The binder, a nanobody, covers a patch of a STAS domain-containing protein where a strand runs beside hydrophobic side chains from nearby helices and loops. Every structure and outcome here is computed, and none rests on a binding measurement.

Target sequence: MPSIATMAETLCALPLDGEIVLDVSALAAPDLSVVQLIHSLRSEATAQGGDVRLSAPAGEALTALLHRGGFTDAMTPDDNAFWFHGVPLQ

Starting nanobody: EVQLVESGGGLVQPGRSLTLSCAASGFTFIKYEMGWYRQAPGKQRELVAAIFGGSIEYADSVKGRFTISRDNAKNSIYLQMNSLRPEDTALYYCAATLLGAISITYWGQGTQVTVSS

Numbering is sequential along each chain, not an antibody scheme. At the start, the binder's third hypervariable loop, CDR3, makes most of the contacts. Its Ser103 and Thr105 form backbone hydrogen bonds with target Asp23 and Val21, while its Leu98, Ala101, Ile102, Ile104 and Tyr106 rest against nonpolar groups. Each design changes binder residues in the incumbent, the best design so far.

## Design 1

Q: What happens on changing Ile102 to His in CDR3?

A: The design is predicted to bind worse. Ile102 nestles among target Met7, Leu11, Leu22, Val24 and Leu27, a greasy pocket that probably suits a polar ring poorly. The variant has no reliable pose, so its contacts are unknown.

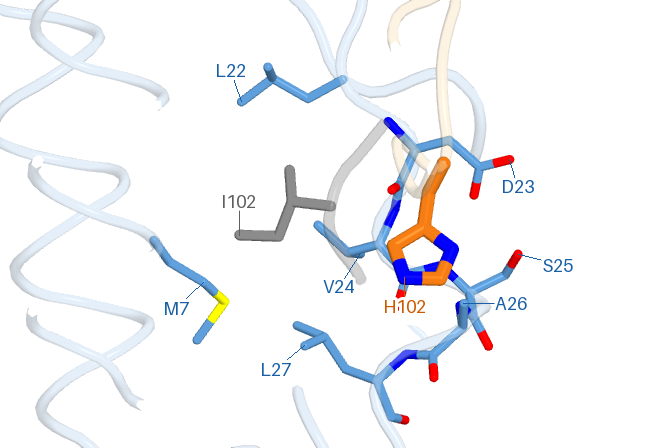
Ile102 to His, overlaid on the earlier pose, with the old side chain gray, the new one orange and target residues, including Met7, Leu22 and Leu27, blue. Throughout, dashed lines are the polar contacts of just the one model drawn; only those that persist from model to model count as bonds in the text.

## Design 2

Q: How do Ala101 to Ser and Ser103 to Thr fare together in CDR3?

A: The predicted effect is negative. Ala101 touches target Pro2, and Ser103 pairs with the backbone of target Asp23. Added polarity at 101 or branching at 103 could be responsible, but the new complex is too uncertain to tell.

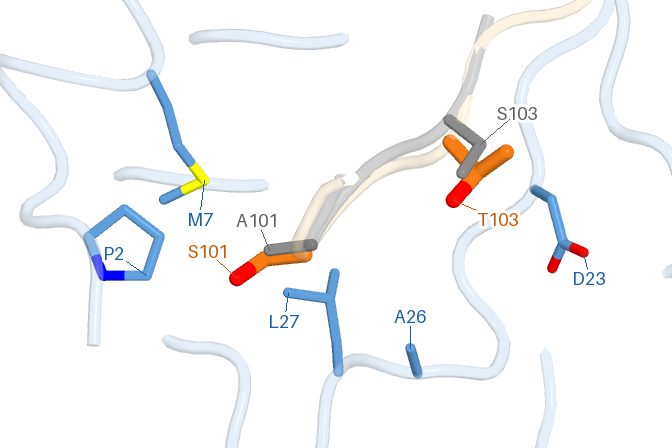
Ala101 to Ser and Ser103 to Thr, near target Pro2, Met7 and Asp23.

## Design 3

Q: What about Gly100 to Ala with Ile102 to Val, in the same loop?

A: The modelled interaction gets weaker, and the binder's placement becomes doubtful. Gly100 only grazes target Ala26, but may give the loop useful flexibility. Valine, a carbon shorter than isoleucine, may also underfill the target's pocket.

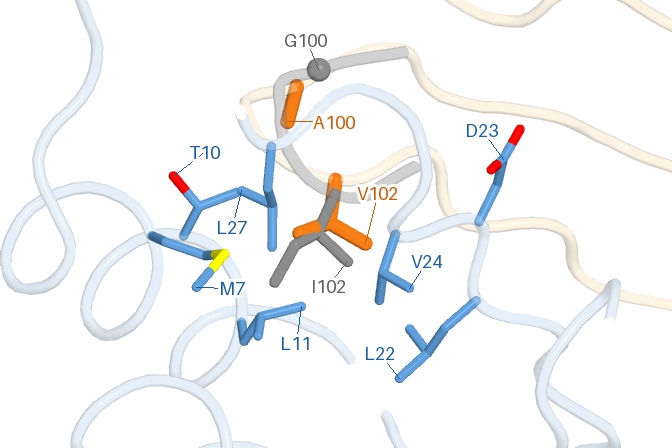
Gly100 to Ala and Ile102 to Val, with target Met7, Leu11 and Leu22.

## Design 4

Q: What does Leu98 to Val do, early in CDR3?

A: It is predicted to destabilize the complex. Leu98 leans on target Leu14, which the shorter valine may struggle to reach, though no dependable structure confirms this.

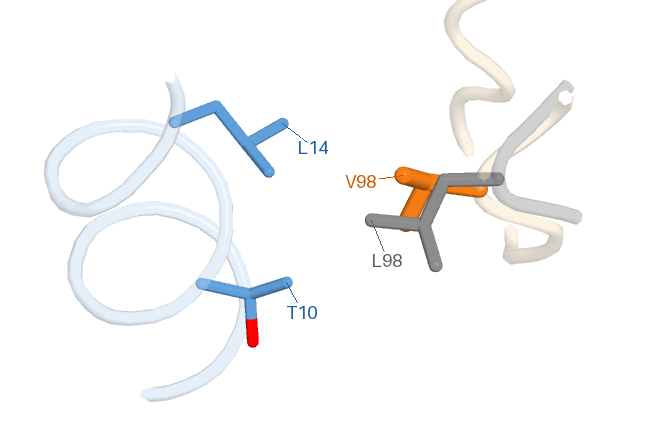
Leu98 to Val beside target Thr10 and Leu14.

## Design 5

Q: What if Ile102 to Val comes with Ser103 to Gly?

A: This pair is predicted to bind worse, with no clear pose. Valine takes bulk out of the target's hydrophobic pocket. Glycine can still make backbone hydrogen bonds, but may loosen the segment paired with target Asp23.

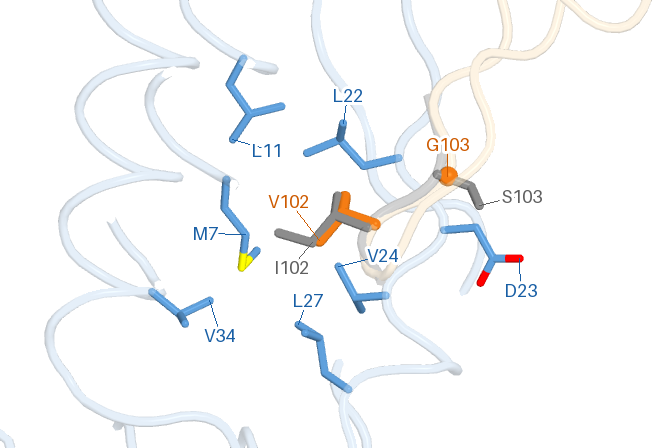
Ile102 to Val and Ser103 to Gly, with target Leu22, Asp23 and Val24.

## Design 6

Q: How does the complex respond to Ile102 to Pro?

A: The modelled interaction weakens, and no trustworthy pose emerges. Proline probably cannot match isoleucine's reach toward target Met7 and Leu22, and its ring may distort the backbone beside the strand pairing.

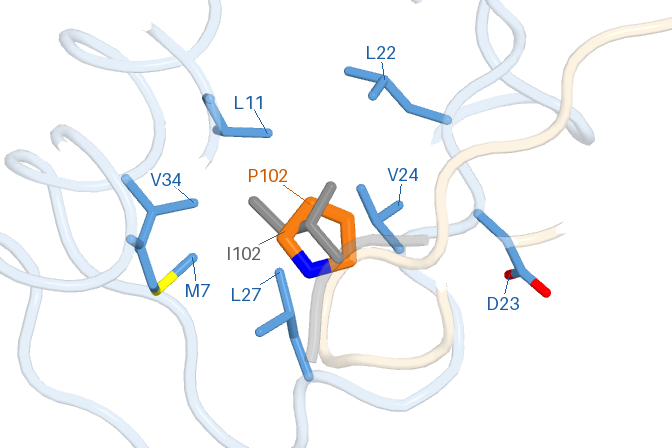
Ile102 to Pro among target Met7, Leu22, Val24 and Leu27.

## Design 7

Q: Further along CDR3, what follows from Ile104 to Gly and Thr105 to Val?

A: The predicted effect is negative, and the new contacts are unresolved. Glycine removes the side chain lying against target Leu14, Ile20 and Leu22, whereas valine could in principle keep Thr105's backbone bond to target Val21. Lost packing is a plausible cause, but neither change is tested alone.

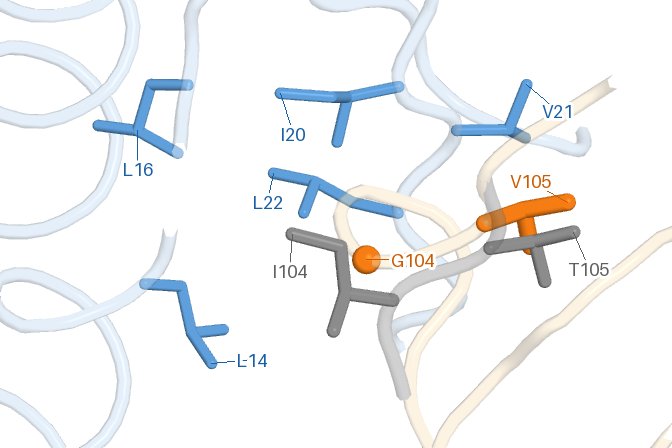
Ile104 to Gly and Thr105 to Val, overlaid on the earlier pose, with target Leu14, Ile20, Val21 and Leu22.

## Design 8

Q: What comes of combining Ile102 to Gly with Thr105 to Tyr?

A: Together they are predicted to destabilize the complex. Glycine has no side chain for the pocket that Ile102 fills, a likely cost. Without a reliable pose, it is unclear whether tyrosine keeps the backbone bond to target Val21.

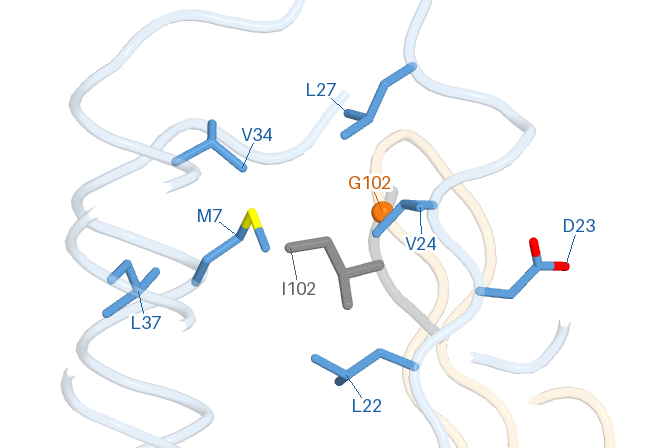
Ile102 to Gly, with target Met7, Leu22, Val24 and Leu27.

## Design 9

Q: At the end of CDR3, what is the effect of Tyr106 to Phe?

A: The nanobody is predicted to bind worse, and its position becomes uncertain. Tyr106 rests on target Ile20 and hydrogen-bonds to the backbone of target Pro15. Phenylalanine lacks only the hydroxyl, suggesting that this bond matters.

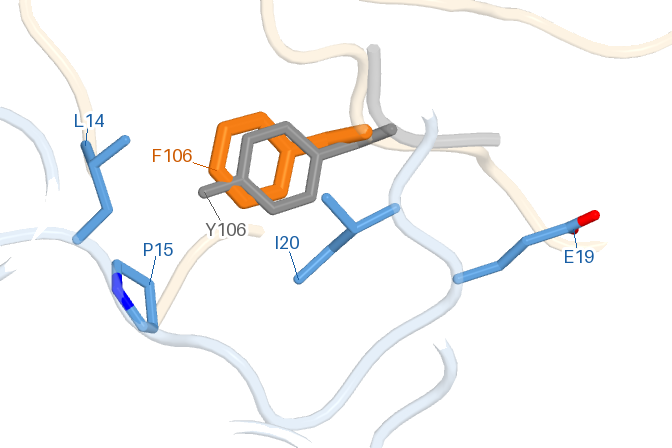
Tyr106 to Phe near target Pro15 and Ile20.

## Design 10

Q: How does Ala101 to Pro with Thr105 to Tyr turn out?

A: It is predicted to bind better and becomes the incumbent. Pro101 keeps the contact with target Pro2 and may stiffen the loop. Tyr105 retains the backbone bond to target Val21 and adds packing against target Asp23. Either change could account for the gain, which comes even though Leu98 eases away from target Leu14, and Ile102 from target Leu11.

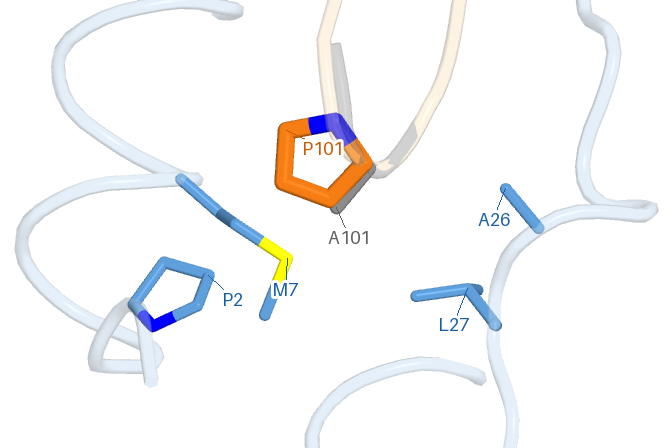
Ala101 to Pro, with target Pro2, Met7, Ala26 and Leu27.

## Design 11

Q: Over in CDR2, what does Phe52 to Gly do?

A: The predicted effect is about neutral, so the incumbent stays. Neither residue makes lasting contact with the target, which probably explains why losing a whole ring matters so little.

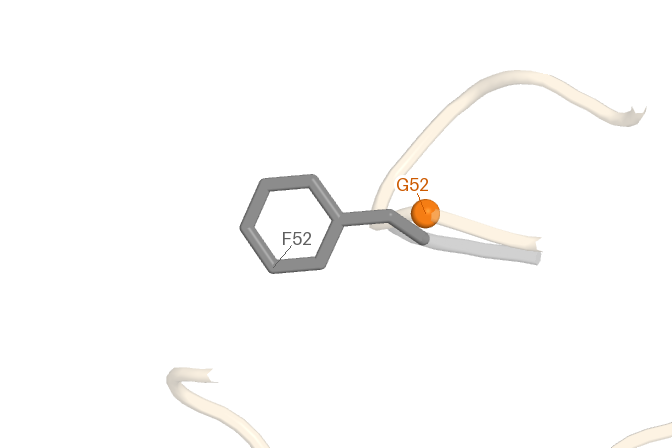
Phe52 to Gly, with no target residue near enough to draw.

## Design 12

Q: What happens with Gly26 to Ser in CDR1 and Leu98 to Ile in CDR3?

A: The modelled interaction gets weaker. Gly26 brushes target Pro15, while serine has no steady contact. Ile98 settles against target Leu14, where leucine only skims target Thr10 and Leu14. These contacts do not readily explain the loss.

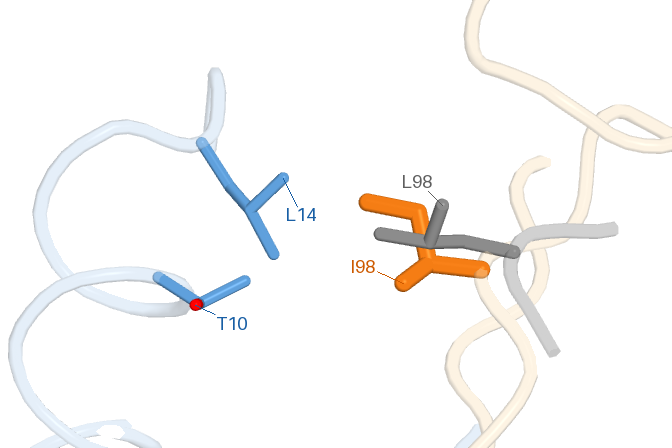
Leu98 to Ile beside target Thr10 and Leu14.

## Design 13

Q: And Leu98 to Ile by itself?

A: This change is predicted to stabilize the complex and is carried forward. Isoleucine now presses on target Thr10, perhaps because branching nearer the backbone fits this surface more snugly. The comparison points to Gly26 to Ser as the liability in design 12.

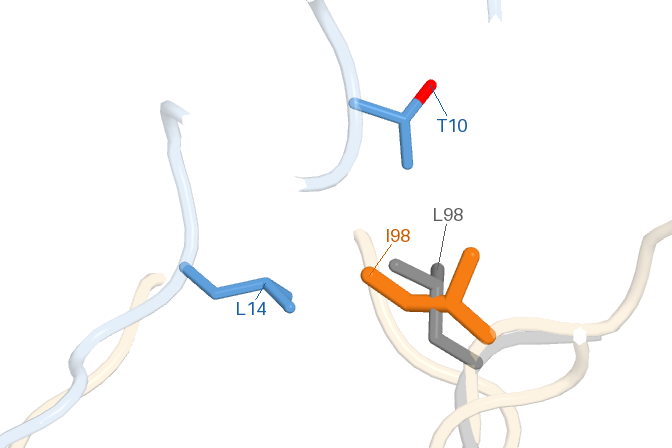
Leu98 to Ile, with target Thr10 and Leu14.

## Design 14

Q: How do Tyr32 to Arg in CDR1 and Ile104 to Met in CDR3 fare?

A: The design is predicted to bind far worse and lacks a credible pose. Tyr32 lightly touches target Leu14 and Pro15, and the incumbent's Ile104 sits against target Leu11 and Leu14. A charge beside this nonpolar patch, a longer and floppier side chain within it, or both may be at fault.

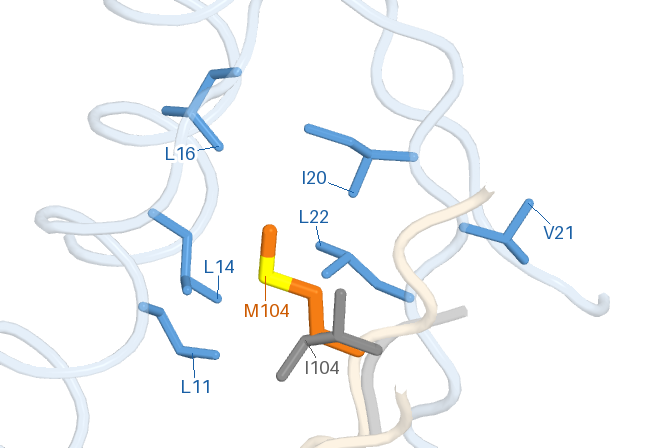
Ile104 to Met among target Leu11, Leu14, Ile20 and Leu22.

## Design 15

Q: What about Ile98 to Val with Tyr106 to Arg, at opposite ends of CDR3?

A: The predicted effect is strongly negative, leaving the pose in doubt. Valine shortens the side chain touching target Thr10, and arginine replaces the ring that lies on target Pro15 and Ile20 with a flexible, charged chain. Both may contribute.

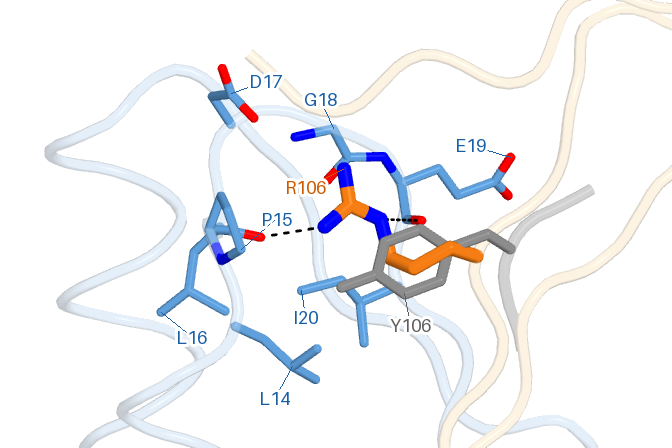
Tyr106 to Arg near target Pro15, Asp17, Glu19 and Ile20.

## Design 16

Q: What does Tyr106 to Gly do alone?

A: The modelled interaction gets much weaker, with no settled pose. Glycine can supply neither the side-chain hydrogen bond to target Pro15 nor the packing against target Pro15 and Ile20. Taken with the other replacements here, this suggests the site prefers a ring bearing a hydroxyl.

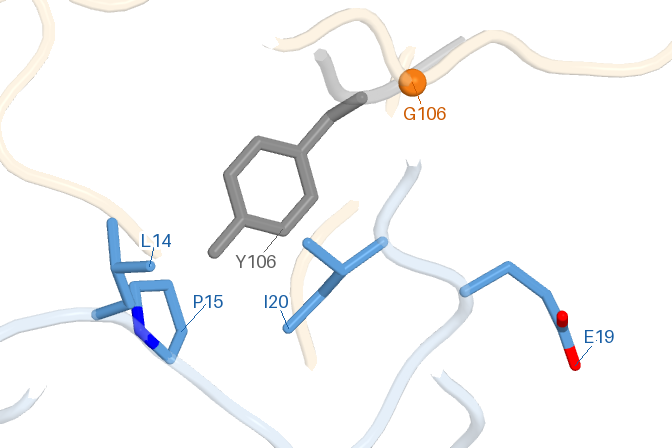
Tyr106 to Gly, overlaid on the earlier pose, with target Pro15 and Ile20.

## Design 17

Q: What is the result of Leu99 to Arg in CDR3?

A: The predicted effect is positive, and Arg99 joins the incumbent. Neither side chain steadily touches the target, so the contacts offer no explanation. Arginine may simply suit a position facing water.

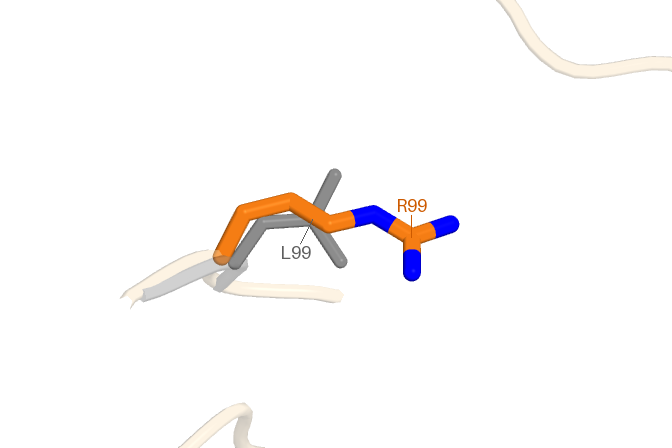
Leu99 to Arg, with no target residue close enough to show.

## Design 18

Q: What follows from Phe27 to Met in CDR1 and Ile104 to Val in CDR3?

A: The modelled interaction gets stronger, and both changes are kept. Met27, like phenylalanine, only grazes target Pro15. Val104 holds on to target Leu14 but gives up target Leu11. Elsewhere, binder Glu1 gains contact with target Gly18 and Pro101 with target Met1, while Tyr106 loses its packing against target Pro15. The binder may be reseating slightly, but neither change can be credited alone.

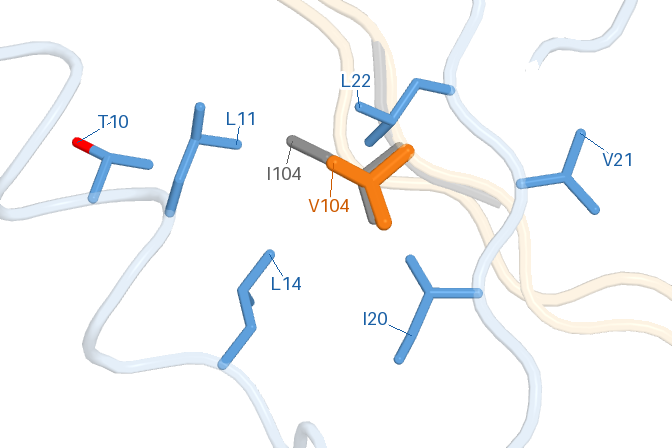
Ile104 to Val among target Leu11, Leu14, Ile20 and Leu22.

## Design 19

Q: How does Tyr105 to Phe in CDR3 compare?

A: Predicted binding is essentially unchanged, and the incumbent keeps tyrosine. Phenylalanine preserves the backbone bond to target Val21 and the packing against target Asp23, although Pro101 loses touch with target Met1. The hydroxyl appears dispensable here.

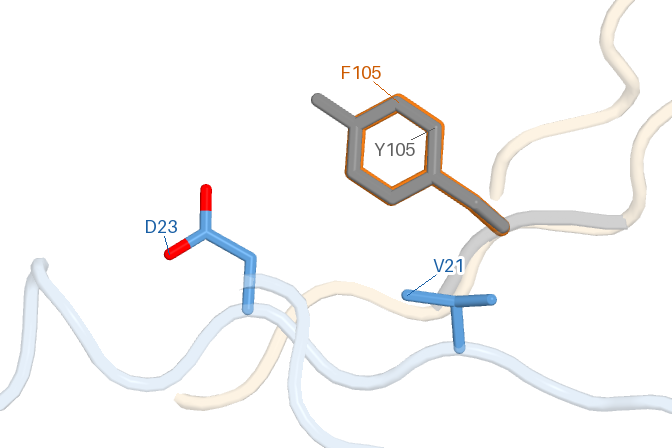
Tyr105 to Phe beside target Val21 and Asp23.

## The resulting binder

The best overall is design 18: EVQLVESGGGLVQPGRSLTLSCAASGMTFIKYEMGWYRQAPGKQRELVAAIFGGSIEYADSVKGRFTISRDNAKNSIYLQMNSLRPEDTALYYCAATIRGPISVYYWGQGTQVTVSS

It carries Phe27 to Met, Leu98 to Ile, Leu99 to Arg, Ala101 to Pro, Ile104 to Val and Thr105 to Tyr. It is predicted to bind far better than the start, with a confidently modelled interface.

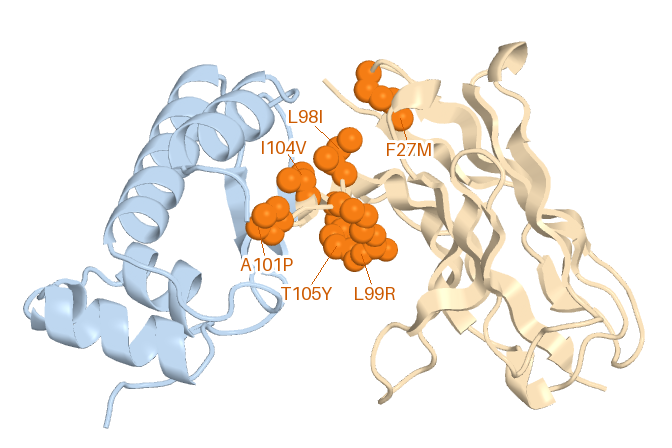
The whole final complex, with the target pale blue, the binder pale orange and side chains that differ from the start as orange spheres.

For this target, the predictions favor a CDR3 that pairs its backbone at 103 and 105 with target Asp23 and Val21, flanked by hydrophobic side chains. Position 102 prefers isoleucine, which ends up among target Leu11, Leu22, Val24, Leu27 and Ile38. Position 106 prefers tyrosine, bonding to target Pro15 and resting on target Ile20. In the binder's framework, Glu1, Val2 and Trp107 extend the interface over target Pro15, Asp17, Gly18 and Val21.

Around these anchors, the predictions favor isoleucine at 98, against target Leu14, and arginine at 99. Proline at 101, an aromatic ring at 105, valine at 104 and methionine at 27 also fit, though their gains appear only in pairs. The changes to avoid are smaller or polar residues at 102, loss of the tyrosine at 106, valine at 98, serine at 26 and, less certainly, glycine or methionine at 104.